The surface covered by this nanobody, on a cell wall hydrolase/autolysin from Thermincola, consists of a stretch of helix and a neighbouring loop, where acidic side chains lie among methionine and leucine. All structures and outcomes here are computed, and none has been checked by experiment.

Target sequence: MWVVGVIFLLSICRIGLNKYREYAWQEEMYHRGIKNKVIVIDPGHGGADPGAMVGSLKEADINLSLARELKKELEGTGAKAVLTREDKGPLVPEKKMSYVQWMENLRRRREFALEEKGHILISIHGNANNSKQASGGIVYYTQFNKNNMRLASNIQEQLNLYWGADNDMLEKGLSVIAWDKMPSVLVEAGFLTNPRDRKVLSSYAGRKKLARAIAVGIKQYCDGLPEQ

Starting nanobody: QVKLEESGGGSVQAGGSLRLSCAASGHTYSIASMGWFRQVPGKEREGVARIYIEINKPWYADSVRDRFTISQDNAKNTVYLQMNSLKLEDTAIYYCTLKRKVSASSSELERVWGQGTQVTVSS

Folding the sequences together gives this model.
């Protein structure tokens, strides 16, 4: 009788603590300001998946390098930034490339964002087009989270300023961002198939400035969120 | 097809105000953004202001920020550009423009241009 009552009370307290932690996570996610936000940066592709290729240049390696620069820029704003992968390898061990393995890598990116109690998910990619004229950055979003469009628009504006471009954000059902758990966008930072864009994406100085533009967009989004 | 009907241009003294209007007609579904570019003869067109329709979020070029205000009336598929504190350098042809989905199921956008409206600011 006594022991059963104590176990019951401890269970109620644990449920209460979990609900409070969920509330606190949601409060921080939608509260004004970038400081102390946890920004999950997802360098697209990796491992056996190089992404787009132009000669020996792999999108996966550019994505990782750009994501590392974005992490540095965001930490300079007072945010916490974490990468879904820290190296060239895949998110889960590869035995051979298969559809199941590919889908598991995609799912793992979102799981990592939840495990880190992320407030924003930014997937970093490089674009490609049959036309070598296609240029500049493009931000993709979904309608799954009502803040996605505001996040995307702020980043798109900064990409347009950096590139001297007039691209618009686009709605597209990309699986890594097709969820409602946090504001999530996919950034196609520039076109690997465009010679000018490729030169920028391939250089440290270019990636640093491009990362700064993306970070400013994220900060502007956070600054536009409501106060308590 | 979509057509843009522009109005509100003209001449004004420096420091004055003008209001541009742009109404979209035809297949107006899935309009993502509407706004204005301006062009001085011999120069490239430059973006002035844009509004993302669904979220009612404006954007302004630095040269016009705090002087120009873009707004929308979704019931009429119309956007307005209120231009205050006009300067000589604001003299240009102002082109209304929009971007919309190519089809209901497409993620591709197409741009549509208006025919342009002269704005002249004199000292």
């Amino acid at each position: 009788m006594w022991v059963v009552g104590v176990i019951f009370l401890l269970s109620i307290c644990r449920i209460g603590l979990n609900k409070y932690r969920e509330y606190a996570w949601q409060e921080e996610m939608y509260h004004r300001g970038i400081k102390n936000k946890v920004i999950v940066i997802d360098p697209g592709h990796g491992g056996a998946d190089p992404g787009a290729m132009v000669g020996s240049l792999k999108e996966a390696d550019i994505n990782l390098s750009l994501a590392r620069e974005l992490k540095k820029e965001l930490e300079g704003t007072g945010a916490k930034a974490v990468l879904t992968r820290e190296d060239k390898g895949p998110l889960v061990p590869e035995k051979k490339m298969s559809y199941v393995q590919w889908m598991e890598n995609l799912r793992r990116r979102r799981e990592f964002a939840l495990e880190e109690k992320g407030h924003i998910l930014i997937s970093i990619h490089g674009n490609a087009n049959n036309s070598k004229q296609a240029s500049g950055g493009i931000v993709y979003y979904t309608q799954f989270n009502k803040n996605n469009m505001r996040l995307a628009s702020n980043i798109q504006e900064q990409l347009n300023l950096y590139w001297g471009a007039d691209n618009d954000m686009l709605e597209k059902g990309l699986s890594v961002i097709a969820w409602d758990k946090m504001p999530s966008v996919l950034v196609e930072a520039g076109f690997l198939t465009n010679p000018r864009d490729r030169k920028v994406l391939s250089s440290y100085a270019g990636r640093k400035k491009l990362a700064r533009a993306i970070a400013v967009g994220i900060k502007q989004y956070c600054d536009g969120l409501p106060e308590q | 097809q979509v057509k843009l009907e522009e109005s509100g241009g003209g001449s004004v003294q420096a420091g004055g105000s003008l209001r541009l209007s742009c109404a979209a007609s035809g297949h107006t579904y899935s309009i993502a953004s509407m706004g204005w570019f301006r062009q001085v003869p011999g120069k490239e067109r430059e973006g002035v202001a844009r509004i993302y329709i669904e979220i009612n979020k404006p954007w302004y070029a630095d040269s016009v920020r705090d002087r120009f205000t873009i707004s929308q009336d979704n019931a009429k598929n119309t956007v307005y550009l209120q231009m205050n504190s006009l300067k000589l350098e604001d003299t240009a042809i102002y082109y209304c423009t929009l971007k919309r989905k190519v089809s209901a199921s497409s993620s591709e956008l197409e741009r549509v241009w208006g025919q342009g409206t002269q704005v002249t600011v004199s000292s």

Residues are numbered sequentially along each chain, not by an antibody scheme. Each mutant is built from and compared with the template, the best design so far.

## Leu109 to glutamate

The binder's Leu109, in CDR3, rests against the target's Asp168 and Leu170. What is the predicted binding outcome of L109E?

A large reduction. The mutant has no reliable pose, probably because a negative charge now replaces a nonpolar group beside Asp168.

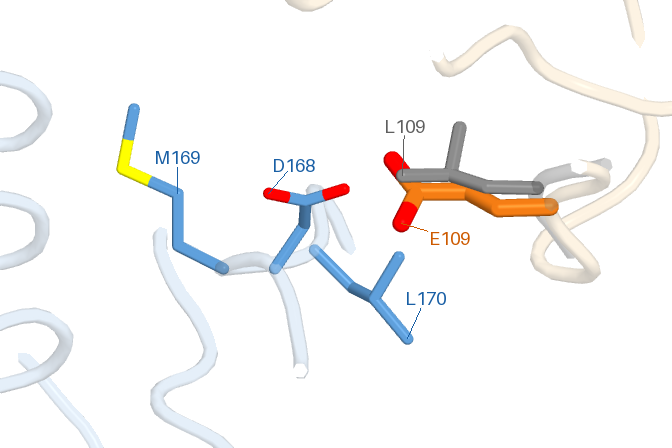
L109E overlaid on the template's pose, with the old side chain gray, the new one orange, and target Asp168, Met169 and Leu170 blue. Throughout, dashed lines are the polar contacts of just the one model drawn; some don't hold up in repeat predictions, and the text doesn't count them.

## Lys101 to asparagine

Lys101 in CDR3 forms a salt bridge with the target's Glu171. Could K101N weaken the interaction?

Yes, it is predicted to weaken it greatly. No convincing complex emerges. Asparagine is short and neutral, so losing the charge pairing may be responsible.

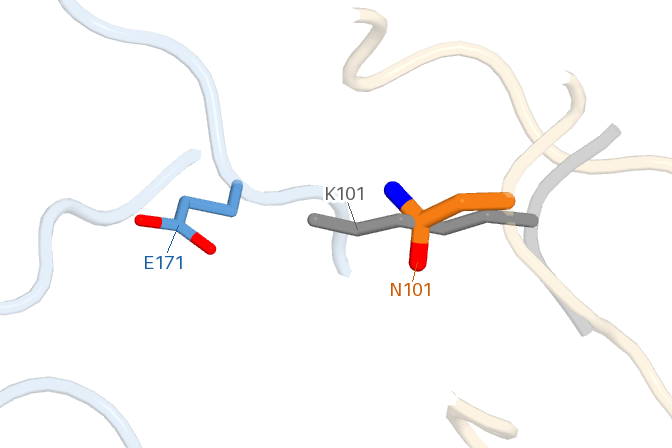
K101N beside target Glu171.

## Ile55 to leucine

Ile55 in CDR2 lies against the target helix at Met149 and Arg150, with a backbone hydrogen bond to Arg150. In predicted binding, is I55L an improvement or a regression?

A severe regression. The binder's placement becomes uncertain. Since the two residues match in size, the position of the branch seems to matter.

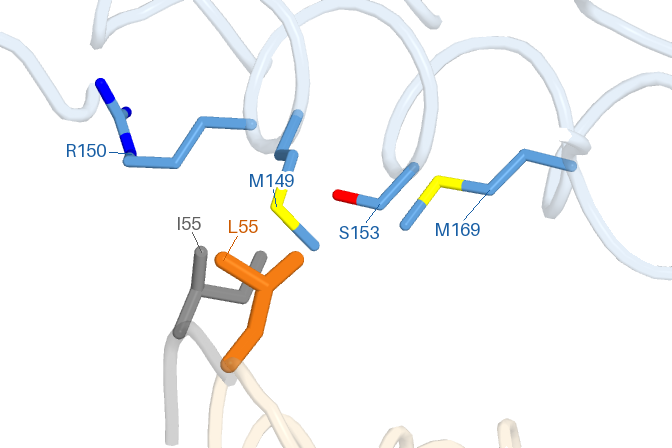
I55L with target Met149, Arg150, Ser153 and Met169.

## Arg111 to tyrosine

Arg111 in CDR3 makes a salt bridge to the target's Asp166. What does R111Y do to predicted binding?

It reduces it sharply. There is no trustworthy pose to inspect, but a neutral ring presumably cannot replace the attraction to Asp166.

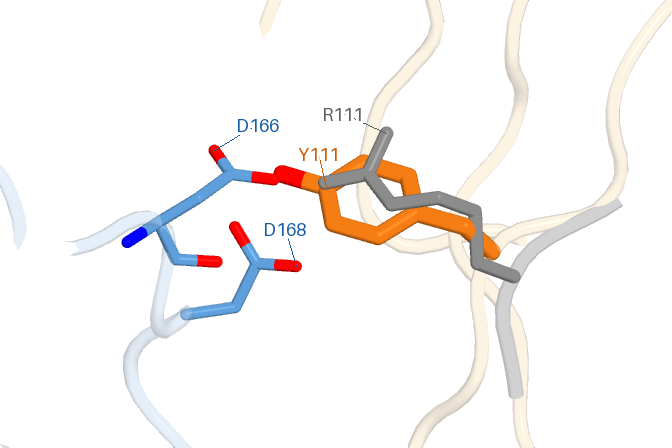
R111Y laid onto the template's pose, near target Asp166 and Asp168.

## Ser33 to glycine

Ser33 in CDR1 only grazes the target's Asp168. Could S33G weaken the interaction?

Yes, the predicted loss is large, and the pose becomes unreliable. So faint a contact does not explain this, though glycine may loosen the backbone.

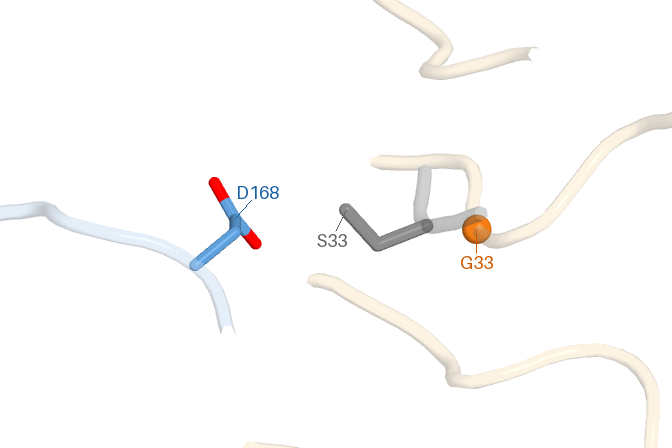
S33G next to target Asp168.

## Glu54 to valine

Glu54 in CDR2 hydrogen-bonds to the target's Gln143 and leans on Met149. Is E54V expected to bind better or worse than the template?

Worse, though less drastically than the earlier mutants. Its pose is uncertain. Valine's side chain cannot hydrogen-bond, which may account for the decline.

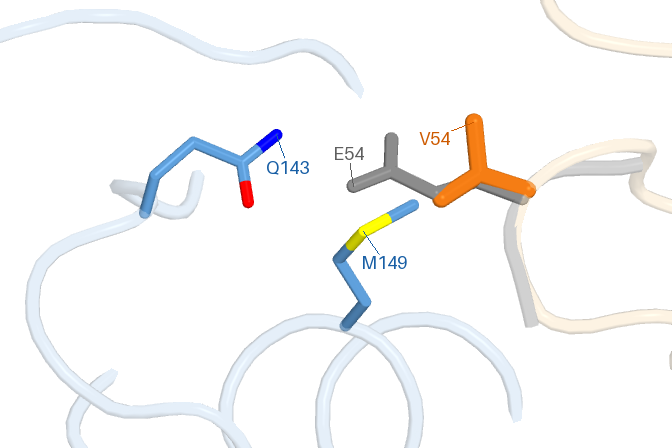
E54V with target Gln143 and Met149.

## Ser33 to arginine

The template is still the starting nanobody, whose Ser33 brushes the target's Asp168. What is the predicted binding outcome of S33R?

An improvement, and this mutant becomes the template. Arg33 forms a salt bridge with Asp168, suggesting that a long, positive side chain suits this acidic loop.

Contacts in CDR2 also shift and may contribute. The binder's Arg50 switches its salt bridge from the target's Asp166 to Glu157, to which the binder's Tyr52 gains a hydrogen bond. The binder's Lys57 trades its bridge with Glu157 for packing against the target's Arg150, and its Glu54 loses the hydrogen bond to Gln143.

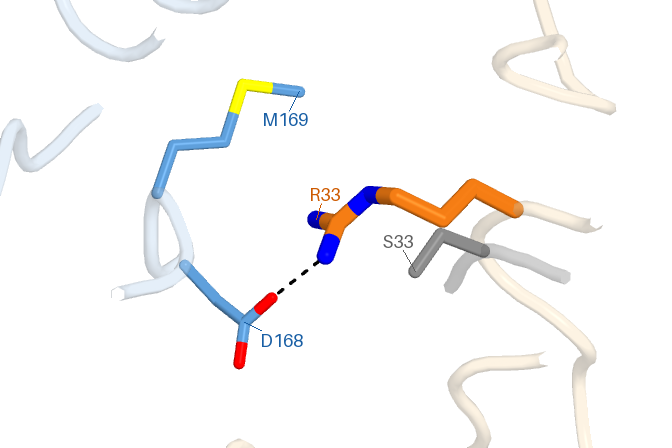
S33R with target Asp168 and Met169.

## Ser107 to glycine

Ser107 in CDR3 scarcely reaches the target's Leu170 and Glu171. Could S107G weaken the interaction?

Unlikely; predicted binding stays similar, and the mutation is not kept. Glycine makes the same marginal contacts, so serine apparently contributes little. Elsewhere, the binder's Arg50 and Lys101 gain salt bridges to the target's Asp166 and Glu171, respectively, and its Leu109 meets the target's Leu170, without net benefit.

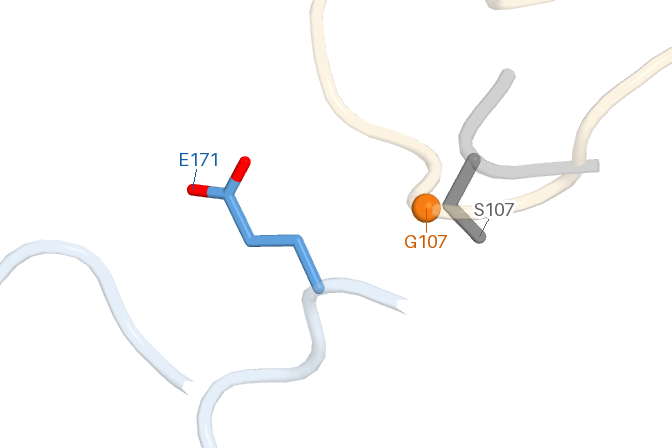
S107G beside target Glu171.

## Arg111 to tyrosine, with Arg33 present

In the template carrying S33R, the binder's Arg111 still pairs with the target's Asp166. Is R111Y now a predicted improvement or a regression?

A large regression, again without a dependable pose. The added arginine in CDR1 seems unable to stand in for Arg111.

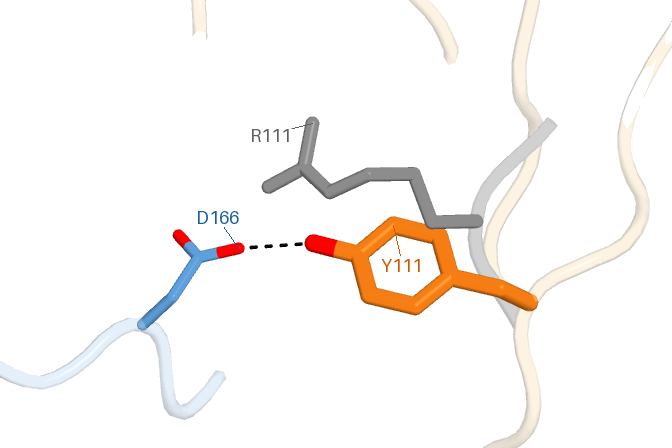
R111Y near target Asp166.

## Trp59 to arginine

Trp59 in CDR2 sits against the target's Glu157. How does W59R affect predicted binding?

It lowers it greatly, leaving no credible docked arrangement. Although arginine could in principle pair with glutamate, the broad aromatic ring is probably worth more here.

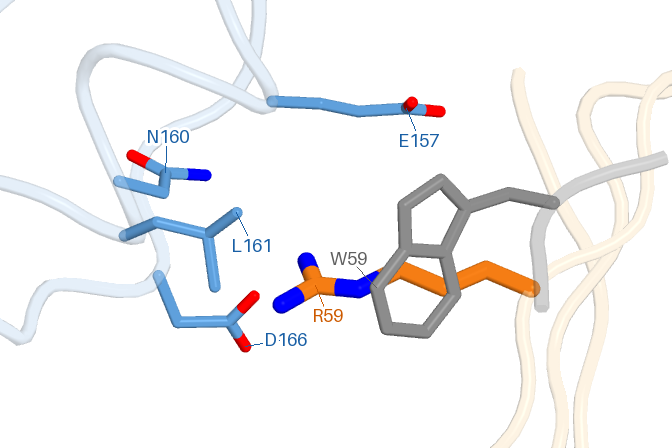
W59R among target Glu157, Asn160, Leu161 and Asp166.

## Tyr52 to histidine

Tyr52 in CDR2 contacts the target's Ser153 and Met169 and hydrogen-bonds to Glu157. Could Y52H weaken the interaction?

Yes, a much weaker one is expected. The mutant cannot be placed with confidence. Histidine's smaller, more polar ring may fail both to fill the space and to reach Glu157.

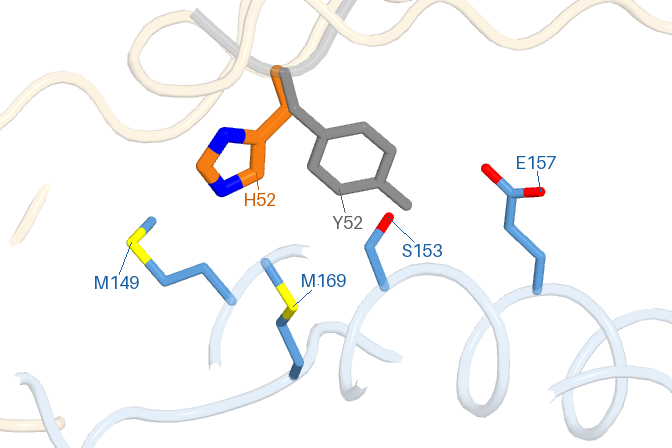
Y52H with target Met149, Ser153, Glu157 and Met169.

## Ser107 to asparagine

The binder's Ser107 remains at the fringe of the target's Leu170 and Glu171. In predicted binding, is S107N an improvement or a regression?

An improvement, so S107N joins S33R in the template. Asn107 hydrogen-bonds to the backbone of Glu171. Its amide likely spans a gap that serine and glycine leave open.

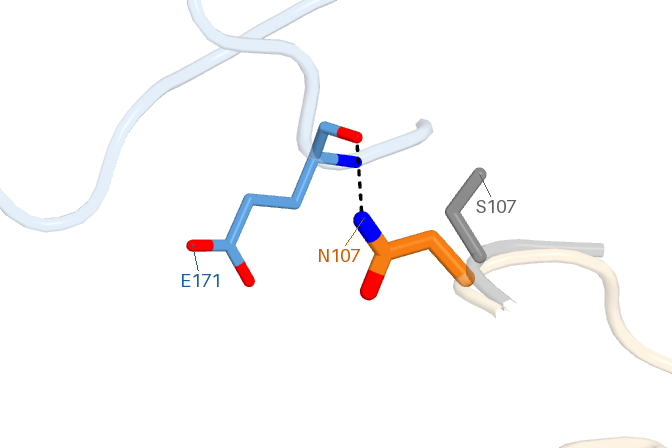
S107N next to target Glu171.

## Tyr52 to valine

The binder's Tyr52 now nestles against the target's Ser153, Glu157 and Met169, keeping its hydrogen bond to Glu157. What is the predicted binding outcome of Y52V?

A large reduction. Val52 only skims Ser153 and Met169, and the salt bridge with Glu157 passes from the binder's Arg50 to its Lys57. Together with Y52H, this suggests a need for tyrosine's long ring and hydroxyl, although neither mutant separates their roles.

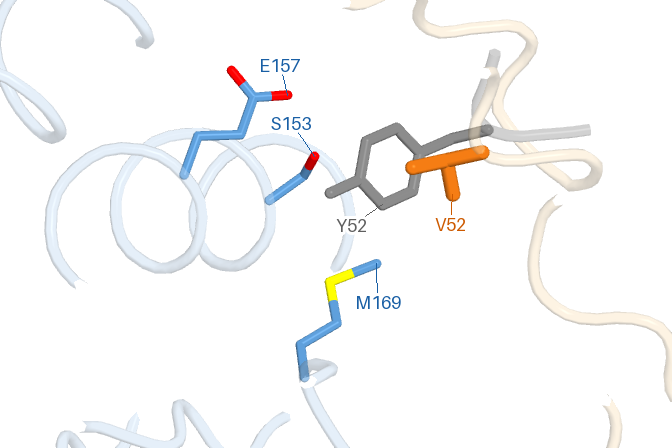
Y52V with target Ser153, Glu157 and Met169.

## Leu109 to phenylalanine

In the current template, Leu109 of CDR3 presses on the target's Asp168. Could L109F weaken the interaction?

Unlikely; it is predicted to strengthen it, and the mutation is kept. Phe109 covers both Asp168 and Leu170 of the target. The binder's Lys99 gains a salt bridge to Asp166 and a hydrogen bond to that target residue's backbone, while its Asn107 exchanges the hydrogen bond to Glu171 for packing against Leu170. A larger nonpolar group plausibly fills this spot without the repulsion expected of glutamate.

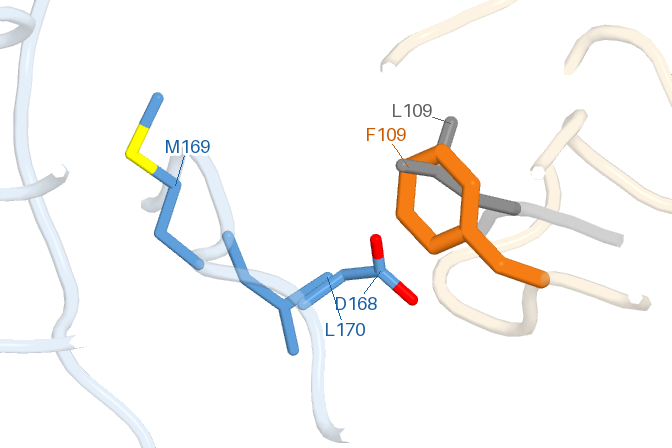
L109F with target Asp168, Met169 and Leu170.

## Ile55 to arginine

The binder's Ile55 retains its packing against the target's Met149 and Arg150 and its backbone hydrogen bond to the latter. Is I55R a predicted improvement or a regression?

A major regression, with no well-defined pose. A positive charge near Arg150 may be repelled, but leucine also fares badly, so losing isoleucine's shape could be enough.

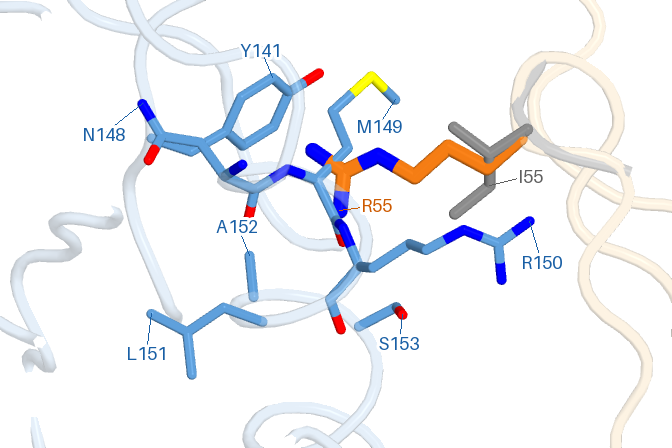
I55R superimposed on the template's pose, with target residues including Met149, Arg150 and Ser153.

## What this target wants

The best design carries S33R, S107N and L109F. Its predicted binding is far better than that of the starting nanobody, and its interface is modelled with confidence.

Final sequence: QVKLEESGGGSVQAGGSLRLSCAASGHTYSIARMGWFRQVPGKEREGVARIYIEINKPWYADSVRDRFTISQDNAKNTVYLQMNSLKLEDTAIYYCTLKRKVSASSNEFERVWGQGTQVTVSS

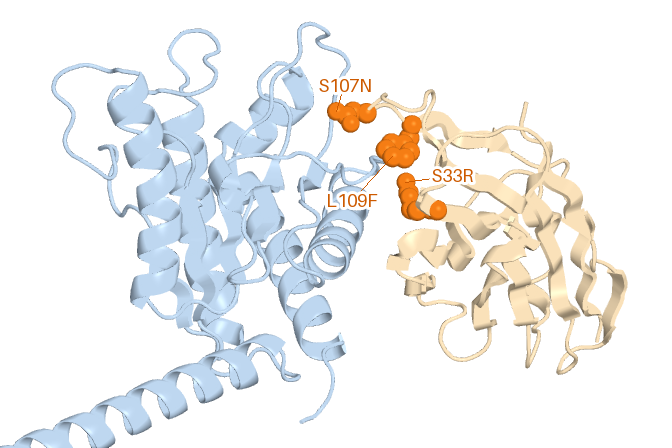
The whole final complex, with the target pale blue, the binder pale orange, and the side chains from S33R, S107N and L109F as orange spheres.

At the target's acidic loop, the predictions favor long, positive side chains: the binder's Arg33 and Lys99 pair with Asp166 and Asp168, and its Arg111 with Asp166. Beside the target's Leu170, they favor a large nonpolar residue at binder position 109 and asparagine at 107. The binder's Lys101 matters in the starting design, although its salt bridge is absent from the final model.

Along the helix, they favor leaving CDR2 intact, with aromatic residues at 52 (tyrosine) and 59 (tryptophan), isoleucine at 55 and a hydrogen-bonding glutamate at 54. The binder's Arg50 and Lys57 also make contact there, but no mutant tests them.

The predictions disfavor a negative charge at 109, glycine at 33, smaller residues at 52, and the neutral replacements tried at 101 and 111. Positive charge is no general remedy either: arginine helps in place of a lightly engaged serine, but costs heavily in place of the well-packed Ile55 or Trp59.